A nanobody against bacterial acylphosphatase

The binder covers a patch of bacterial acylphosphatase where a helix runs beside the edge of a beta sheet. The helix presents acidic and basic side chains, while the edge strand offers exposed backbone for hydrogen bonding.

Target sequence: MKRFRCYFSGRVQGVGFRFYVERAALGFPGLTGFVRNLADGRVEVVAEAEGPVLDAFLEALRGGDLGRNVRRLEVLEEKATGAFADFRITF

Starting nanobody: QVQLQESGGGLVQAGGSLRLSCAASGRTDSLYAMGWFRQAPGKEREFVAAVDLRPPTFYYADSVKGRFTISRDNAKNTVFLQMNSLKPEDTAVYYCAGWEGRRASSIFTNPDYWGKGTQVTVSS

Predicted complex (target, then binder):
């Protein structure tokens, strides 16, 4: 069980990117966390799952329809805390 | 098949900065990701940071977030580790690592290539 804290830069706000992330997360049972817009124009995704699930989730985001909108991705490994019951868009 | 050469290690006081470099040579077209591990005396080698491609994706261990920055010069197959706000706990041998093909970030394990390592010593 791990946590990734991810920062997406590029054309990622105002284009449906948060819904794209949420839809991708539905494909990974047991993946929990959130996605939100940041004031600096980035999108933050925090996800907890087993390592291989997190890897597949990031690959789905990078390879899907809005993946090409991403100019830069930063991923911080953190210890999972079990803090989330599901995966949600937050505001 | 791929050779990795580190440079930039040394002795620095706590709070200081160092910049490590790792140049890849040989069959570098096979490298997808490059990164850094470190090993302190009596401890296991641990992941520090890595960068891959498409889009450029930067990975950091929790212990160095906010202090270390990895960057990559794609034209020269070189990665850099800018280490700021150094602490005595950062004292270790730092190893450059390389991976062929696309790799998952959760377990940057079993690099295909290792450098020889460069010593970083942070004095209090």
């Amino acid at each position: 069980m791990k946590r990734f804290r991810c920062y997406f830069s590029g054309r990622v706000q105002g284009v449906g990117f948060r819904f794209y992330v949420e839809r991708a997360a539905l494909g990974f049972p047991g993946l929990t966390g959130f996605v939100r817009n940041l004031a600096d124009g980035r999108v933050e995704v925090v996800a907890e799952a087993e390592g291989p699930v997190l890897d597949a989730f990031l690959e789905a985001l990078r390879g899907g329809d809005l993946g090409r909108n991403v100019r830069r991705l930063e991923v911080l490994e953190e210890k999972a805390t079990g803090a989330f019951a599901d995966f949600r868009i937050t505001f | 098949q791929v050779q990795l050469q580190e440079s930039g290690g040394g002795l620095v006081q706590a709070g200081g900065s160092l910049r490590l470099s790792c140049a890849a040579s040989g069959r570098t077209d096979s490298l997808y990701a490059m990164g850094w591990f470190r090993q302190a005396p009596g401890k296991e080698r641990e992941f520090v940071a890595a960068v891959d491609l498409r889009p450029p994706t930067f990975y950091y261990a929790d212990s160095v977030k906010g202090r270390f920055t990895i960057s990559r010069d794609n034209a020269k197959n070189t990665v850099f580790l800018q280490m700021n706000s150094l602490k005595p706990e950062d004292t270790a041998v730092y190893y450059c690592a390389g991976w062929e093909g696309r790799r998952a970030s959760s377990i940057f394990t079993n690099p295909d290539y290792w450098g020889k390592g460069t010593q970083v010593t942070v004095s209090s």

All structures here are computed, and each outcome reflects how a model rates the predicted interface, with nothing measured. Numbering is sequential along each chain and follows no antibody scheme. Residues belong to the binder unless marked as the target's. Each candidate is compared with the parent, the best design up to that point.

We begin with D52Y+P56A+F58H in CDR2. D52 forms a salt bridge with target R62, P56 pairs its backbone with target L73, and F58 rests against target R72 while its backbone bonds to target L73 and V75. The candidate ranks far lower. The model cannot place it reliably, so there are no new contacts to read, and the starting design remains the parent.

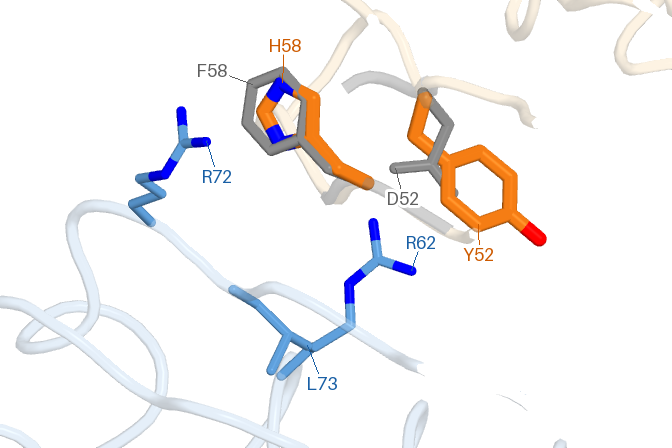
F58H and D52Y overlaid on the parent's pose near target R62, R72 and L73, with old side chains gray, new ones orange and target residues blue. Throughout, dashed lines are the polar contacts of just the one model drawn; some don't hold up in repeat predictions, and the text doesn't count them.

P55E+P56D replaces neighboring prolines, the first lying against target R62 and V70, the second backbone-bonded to target L73. This is predicted to improve binding, and the candidate becomes the parent. The pose shifts: E55 forms a salt bridge with target R62, and D56 only grazes target L73. T57 gains a hydrogen bond to target R62 as Y32 and L53 lose theirs. Acidic residues plausibly suit this arginine-rich corner, though the rearrangement may matter too.

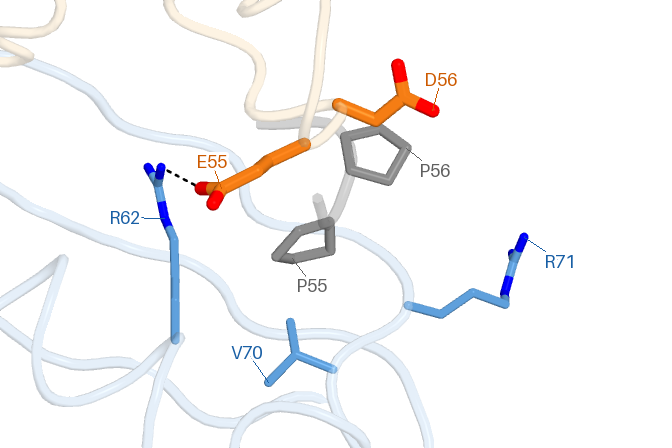
P55E and P56D with target R62, V70 and R71.

Next comes F58L+A104M+F108I. F58 lies along the target's edge strand. In CDR3, the A104 backbone bonds to target D55, and F108 sits against target F4, L76 and E77. The calculation strongly disfavors the candidate and finds no dependable pose. Removing the aromatic rings may be costly, but so may enlarging position 104.

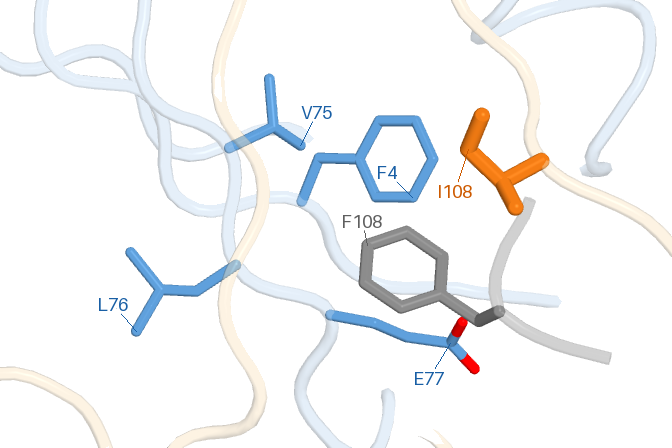
F108I overlaid on the parent's pose, with target F4, V75, L76 and E77.

In R103K+A104P, the outgoing arginine only brushes target D55, and the alanine bonds to that residue through its backbone. The candidate ranks far higher and is the new parent. K103 stays marginal, while P104 nestles against target D55 and L58. Proline cannot donate a backbone hydrogen bond, but it adds a compact nonpolar surface and may stiffen the loop. That is an attractive explanation, although the lysine's share is unknown.

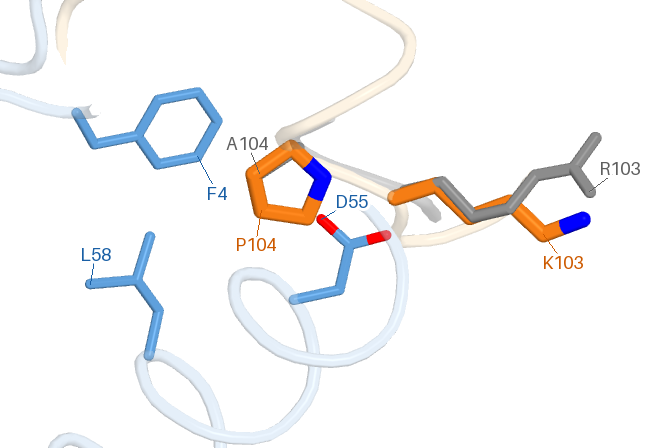
A104P and R103K with target F4, D55 and L58.

F58L+Y59I+S105K alters F58 beside target R72, Y59 against target V75, and S105, which touches target K2 and G51 and hydrogen-bonds to target D55. Binding is predicted to be severely impaired, and the pose is uncertain. A lysine might seem suited to an aspartate, but it is much longer than serine and could meet the like charge of target K2.

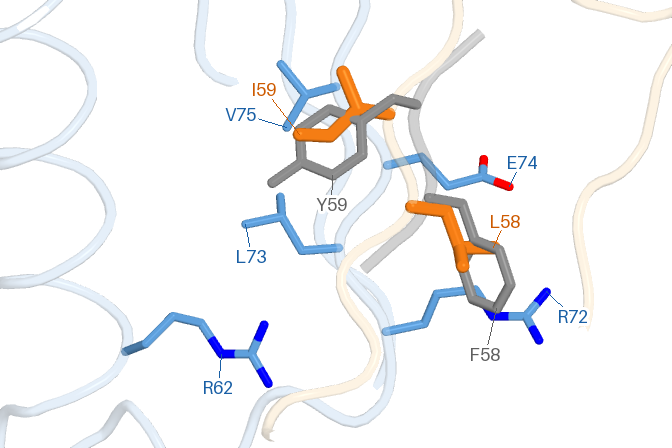
F58L and Y59I with target R62, R72, L73, E74 and V75.

Consider T57S+Y59D. T57 hydrogen-bonds to target R62 and lies against it and target L73, while Y59 covers target V75. This pair ranks far lower, with no trustworthy placement. Both substitutions remove nonpolar surface, and aspartate is probably a poor neighbor for valine.

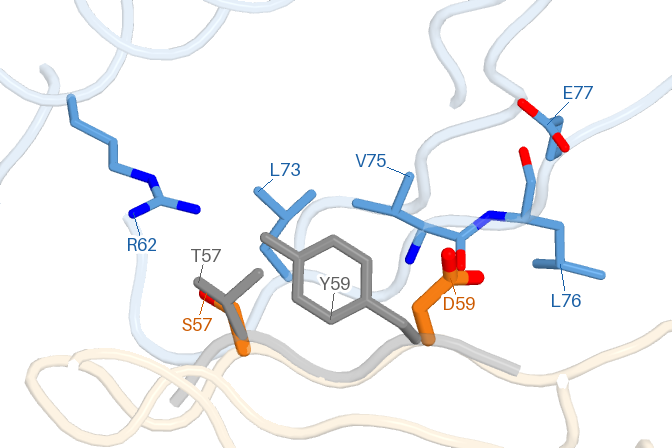
Y59D and T57S overlaid on the parent's pose, with target R62, L73 and V75 to E77.

T57I+R102G+K103L changes that same threonine, along with R102, which sits near the like-charged target R62, and K103, at the fringe of target D55. The calculation disfavors it heavily. I57 still touches target R62 and L73 without the hydrogen bond, G102 has no lasting contact, and L103 leans on target D55. Elsewhere, K65 loses its salt bridge to target E74. Glycine may loosen CDR3, and losing positive charge near acidic residues may also hurt.

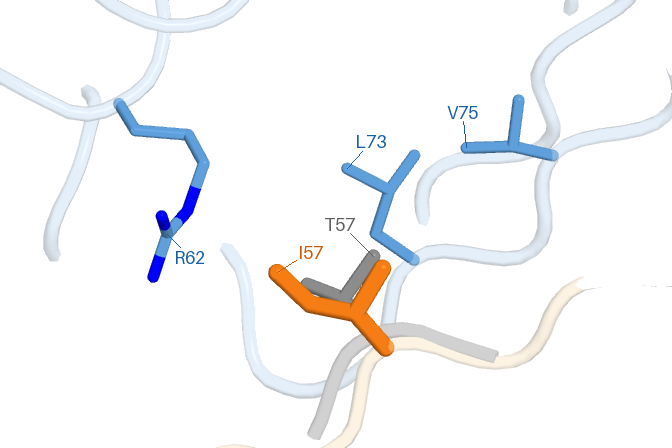
T57I with target R62, L73 and V75.

T28V+S30I+T57I combines the change beside target R62 and L73 with substitutions at CDR1 positions that make no regular contact. It ranks higher and takes over as parent. V28 and I30 stay off the target, I57 lies against target R62 and L73, and D56 now reaches target R72. Isoleucine plausibly suits a leucine and the aliphatic stem of an arginine, though CDR1 could contribute indirectly. The previous loss therefore probably owed more to its CDR3 substitutions.

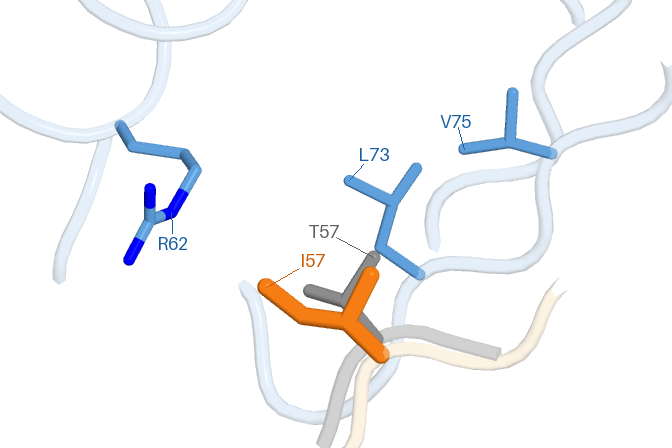
T57I alongside target R62, L73 and V75.

With F58W+F108P, the residues replaced are the phenylalanine beside target R72 and the one now contacting target F4, V75, L76 and E77. The candidate ranks far below the parent and has no reliable docking. Tryptophan may be too large, or proline may fail to cover the patch on the sheet.

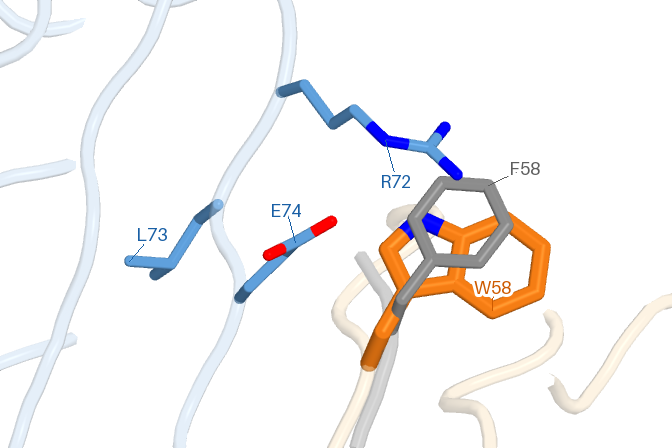
F58W with target R72, L73 and E74.

D56E+I57M+F58Y works along CDR2, where D56 and F58 touch target R72 and bond to the strand backbone, and I57 touches target R62 and L73. The ranking is essentially unchanged, so the parent stays. Each new residue reproduces its predecessor's contacts. These conservative exchanges seem to preserve what matters: an acid, a nonpolar side chain and a six-membered aromatic ring.

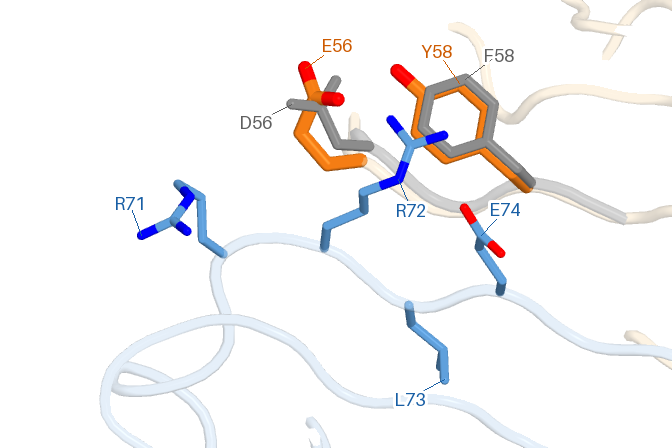
F58Y and D56E with target R71, R72, L73 and E74.

F58G+T109V removes the ring beside target R72 and changes a threonine that just reaches target K2. The prediction is greatly impaired binding, without a settled pose. Since T109 is peripheral, glycine is the likelier cause: it offers no side chain and tends to destabilize strand pairing.

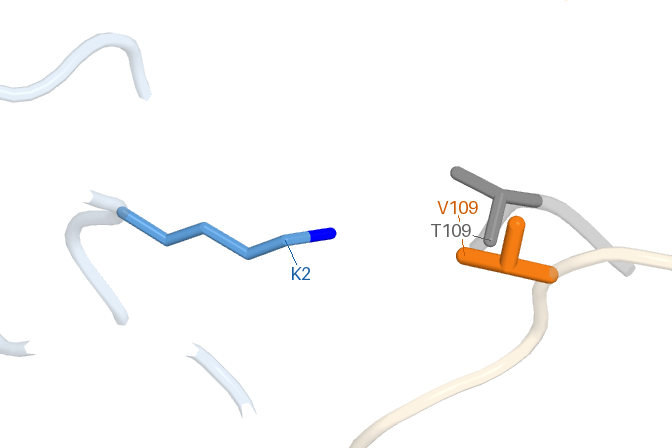
T109V overlaid on the parent's pose, with target K2.

F58M+F108V again replaces the phenylalanines at target R72 and at the patch around target F4. It is strongly disfavored by the calculation, and its position on the target is unresolved. Both replacements are hydrophobic, which suggests that shape also matters at one or both sites.

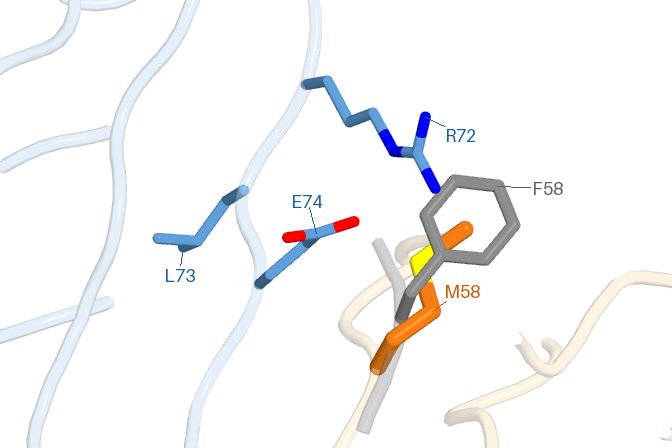
F58M with target R72, L73 and E74.

R102N+P104Y+S105L addresses the helix. R102 is near target R62, P104 touches target F4, D55 and L58, and S105 lies against target G51, bonding to target D55 through both backbone and side chain. The result ranks far lower. N102 merely skims target E59, Y104 hardly reaches target D55, and L105 keeps only the backbone bond. The larger residues apparently cannot sit as close, and leucine has no hydroxyl to offer.

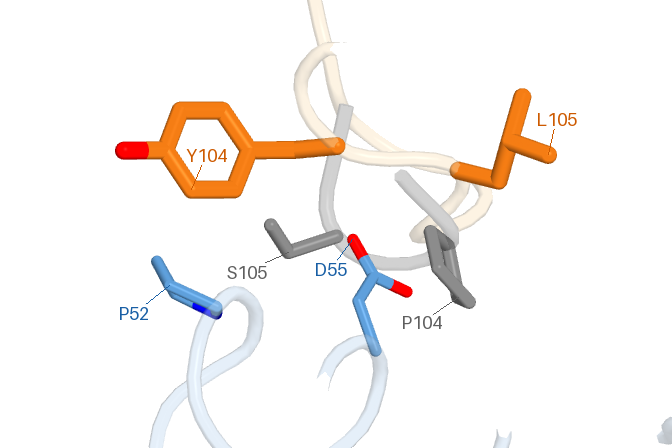
P104Y and S105L near target P52 and D55, with the parent overlaid on the candidate's pose.

F58W+P104W+S105N enlarges the residue beside target R72 and the proline and serine that meet target D55. A large impairment of binding is predicted. The model offers no credible pose, so crowding at either site is only a guess.

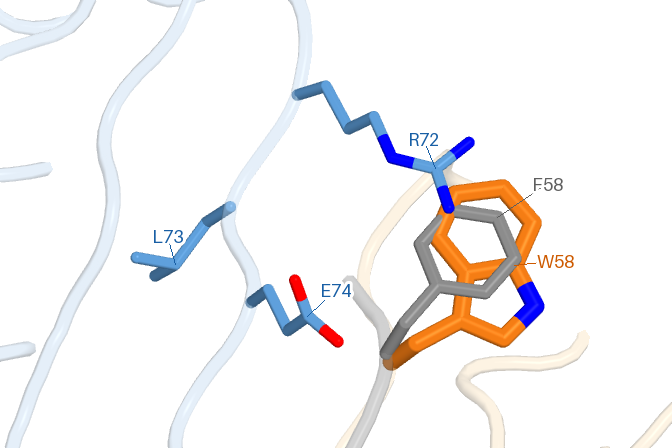
F58W beside target R72, L73 and E74.

In F58M+K103H+F108H, the phenylalanines again give up their places by target R72 and F4, and the lysine at the edge of target D55 changes too. This ranks far lower, and the binder cannot be located with confidence. Histidine keeps a ring at 108, but a smaller, more polar one that may suit the patch poorly.

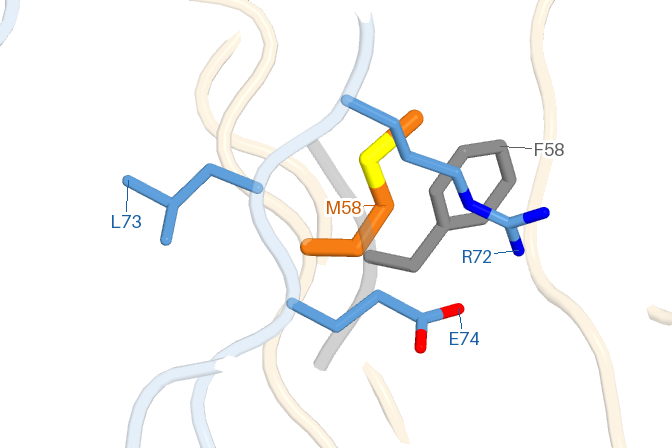
F58M beside target R72, L73 and E74.

F58Y+Y59F+S105A moves only hydroxyl groups, at residues contacting target R72, V75 and D55 respectively. The calculation disfavors it by a wide margin. Y58 and F59 keep the old contacts. A105 retains the backbone bond to target D55 and touches target F4, but loses the side-chain bond, while P104 slips off target F4 and L58. Because F58Y was tolerated earlier, the serine hydroxyl is the leading suspect, though Y59F is not excluded.

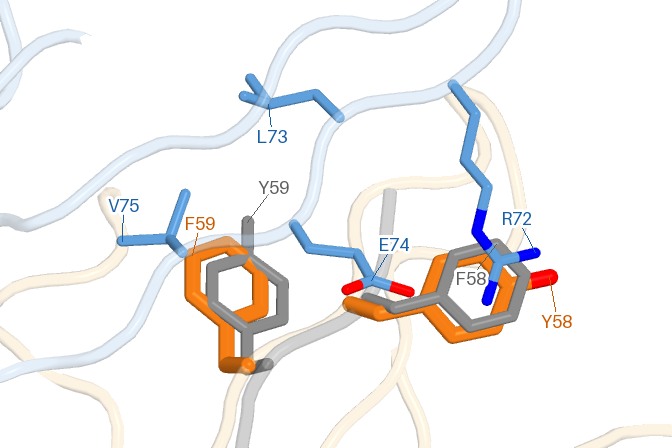
F58Y and Y59F with target R72, L73, E74 and V75.

D52A+E100L+P111A changes residues that have no persistent target contact in the parent, including D52, once the partner of target R62. The candidate is favored by the calculation and becomes the parent. The new residues also stay clear of the target. R102, however, gains a salt bridge with target E59, and D62 touches target E78, while P104 loses target L58. Direct contacts at the changed sites explain nothing here, so an effect on loop shape or charge is possible.

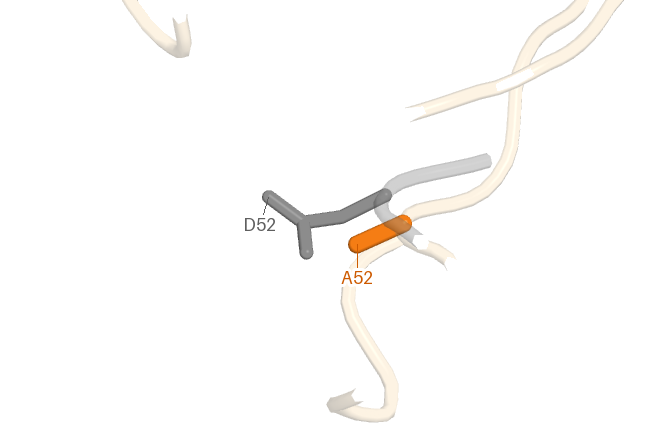
D52A, with no target residue close enough to be drawn.

Y59M+R102W replaces the tyrosine on target V75 and the arginine now paired with target E59. It is predicted to impair binding. M59 makes only faint contact with target V75, as does W102 with target E59 and R62. Relief from repulsion by target R62 seems not to repay the lost salt bridge and ring contact.

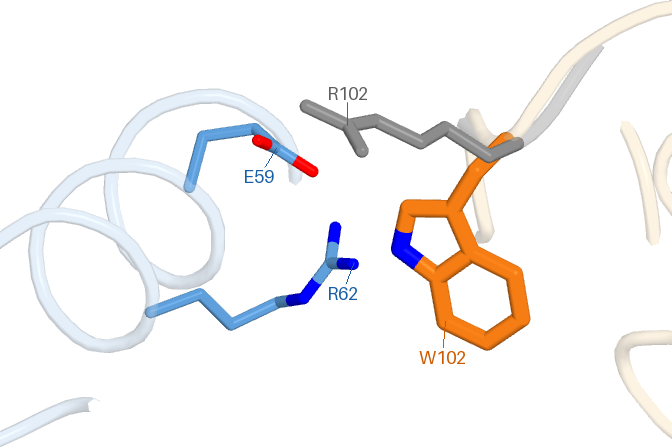
R102W with target E59 and R62.

R102A+K103R+S105Q changes the partner of target E59, the lysine now resting on target D55, and the serine bonded to that aspartate. It ranks lower. A102 loses touch with the target, and R103 scarcely meets target D55. Q105 keeps target G51 and the backbone bond, but lacks the side-chain bond. Weaker polar contact with the helix is a likely reason.

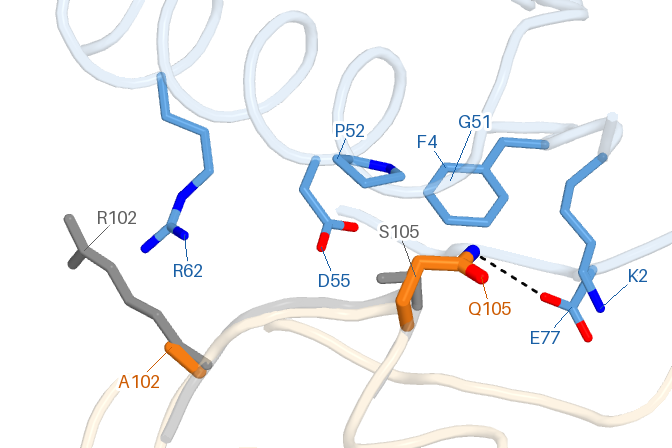
S105Q and R102A with nearby target residues including G51, D55 and R62.

The best design carries T28V+S30I+D52A+P55E+P56D+T57I+E100L+R103K+A104P+P111A. It ranks far higher than the starting nanobody, and its interface is predicted with confidence.

Final nanobody: QVQLQESGGGLVQAGGSLRLSCAASGRVDILYAMGWFRQAPGKEREFVAAVALREDIFYYADSVKGRFTISRDNAKNTVFLQMNSLKPEDTAVYYCAGWLGRKPSSIFTNADYWGKGTQVTVSS

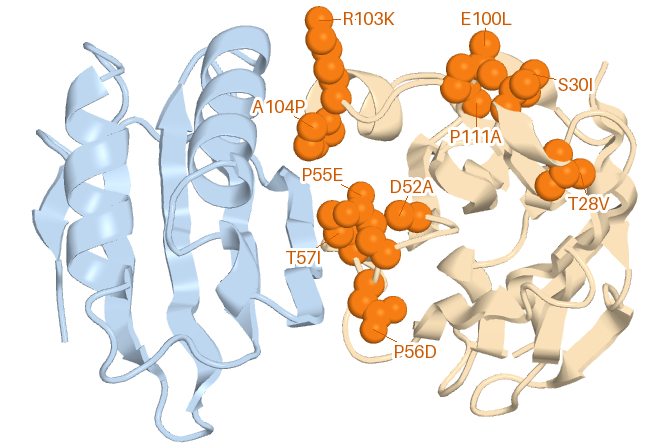
The final complex, with the target pale blue, the binder pale orange and side chains that differ from the start as orange spheres.

What does this target want? Since substitutions always came in groups, the preferences are inferences. Along the edge strand, the predictions favor backbone pairing of binder positions 56, 58 and 60 with target L73 and V75. They favor acids at 55 and 56 near target R62 and R72, isoleucine or methionine at 57, phenylalanine or tyrosine at 58, and tyrosine at 59 over target V75. Framework K65 adds a salt bridge with target E74.

On the helix side, the predictions favor arginine at 102 for target E59, lysine at 103, a compact proline at 104, and serine at 105 to hydrogen-bond with target D55. F108 covers the neighboring patch of target F4 and V75 to E77. The changes to avoid, by these calculations, are nonaromatic residues, histidine or tryptophan at 58, bulky residues at 104, and replacement of Y59, R102, S105 or F108.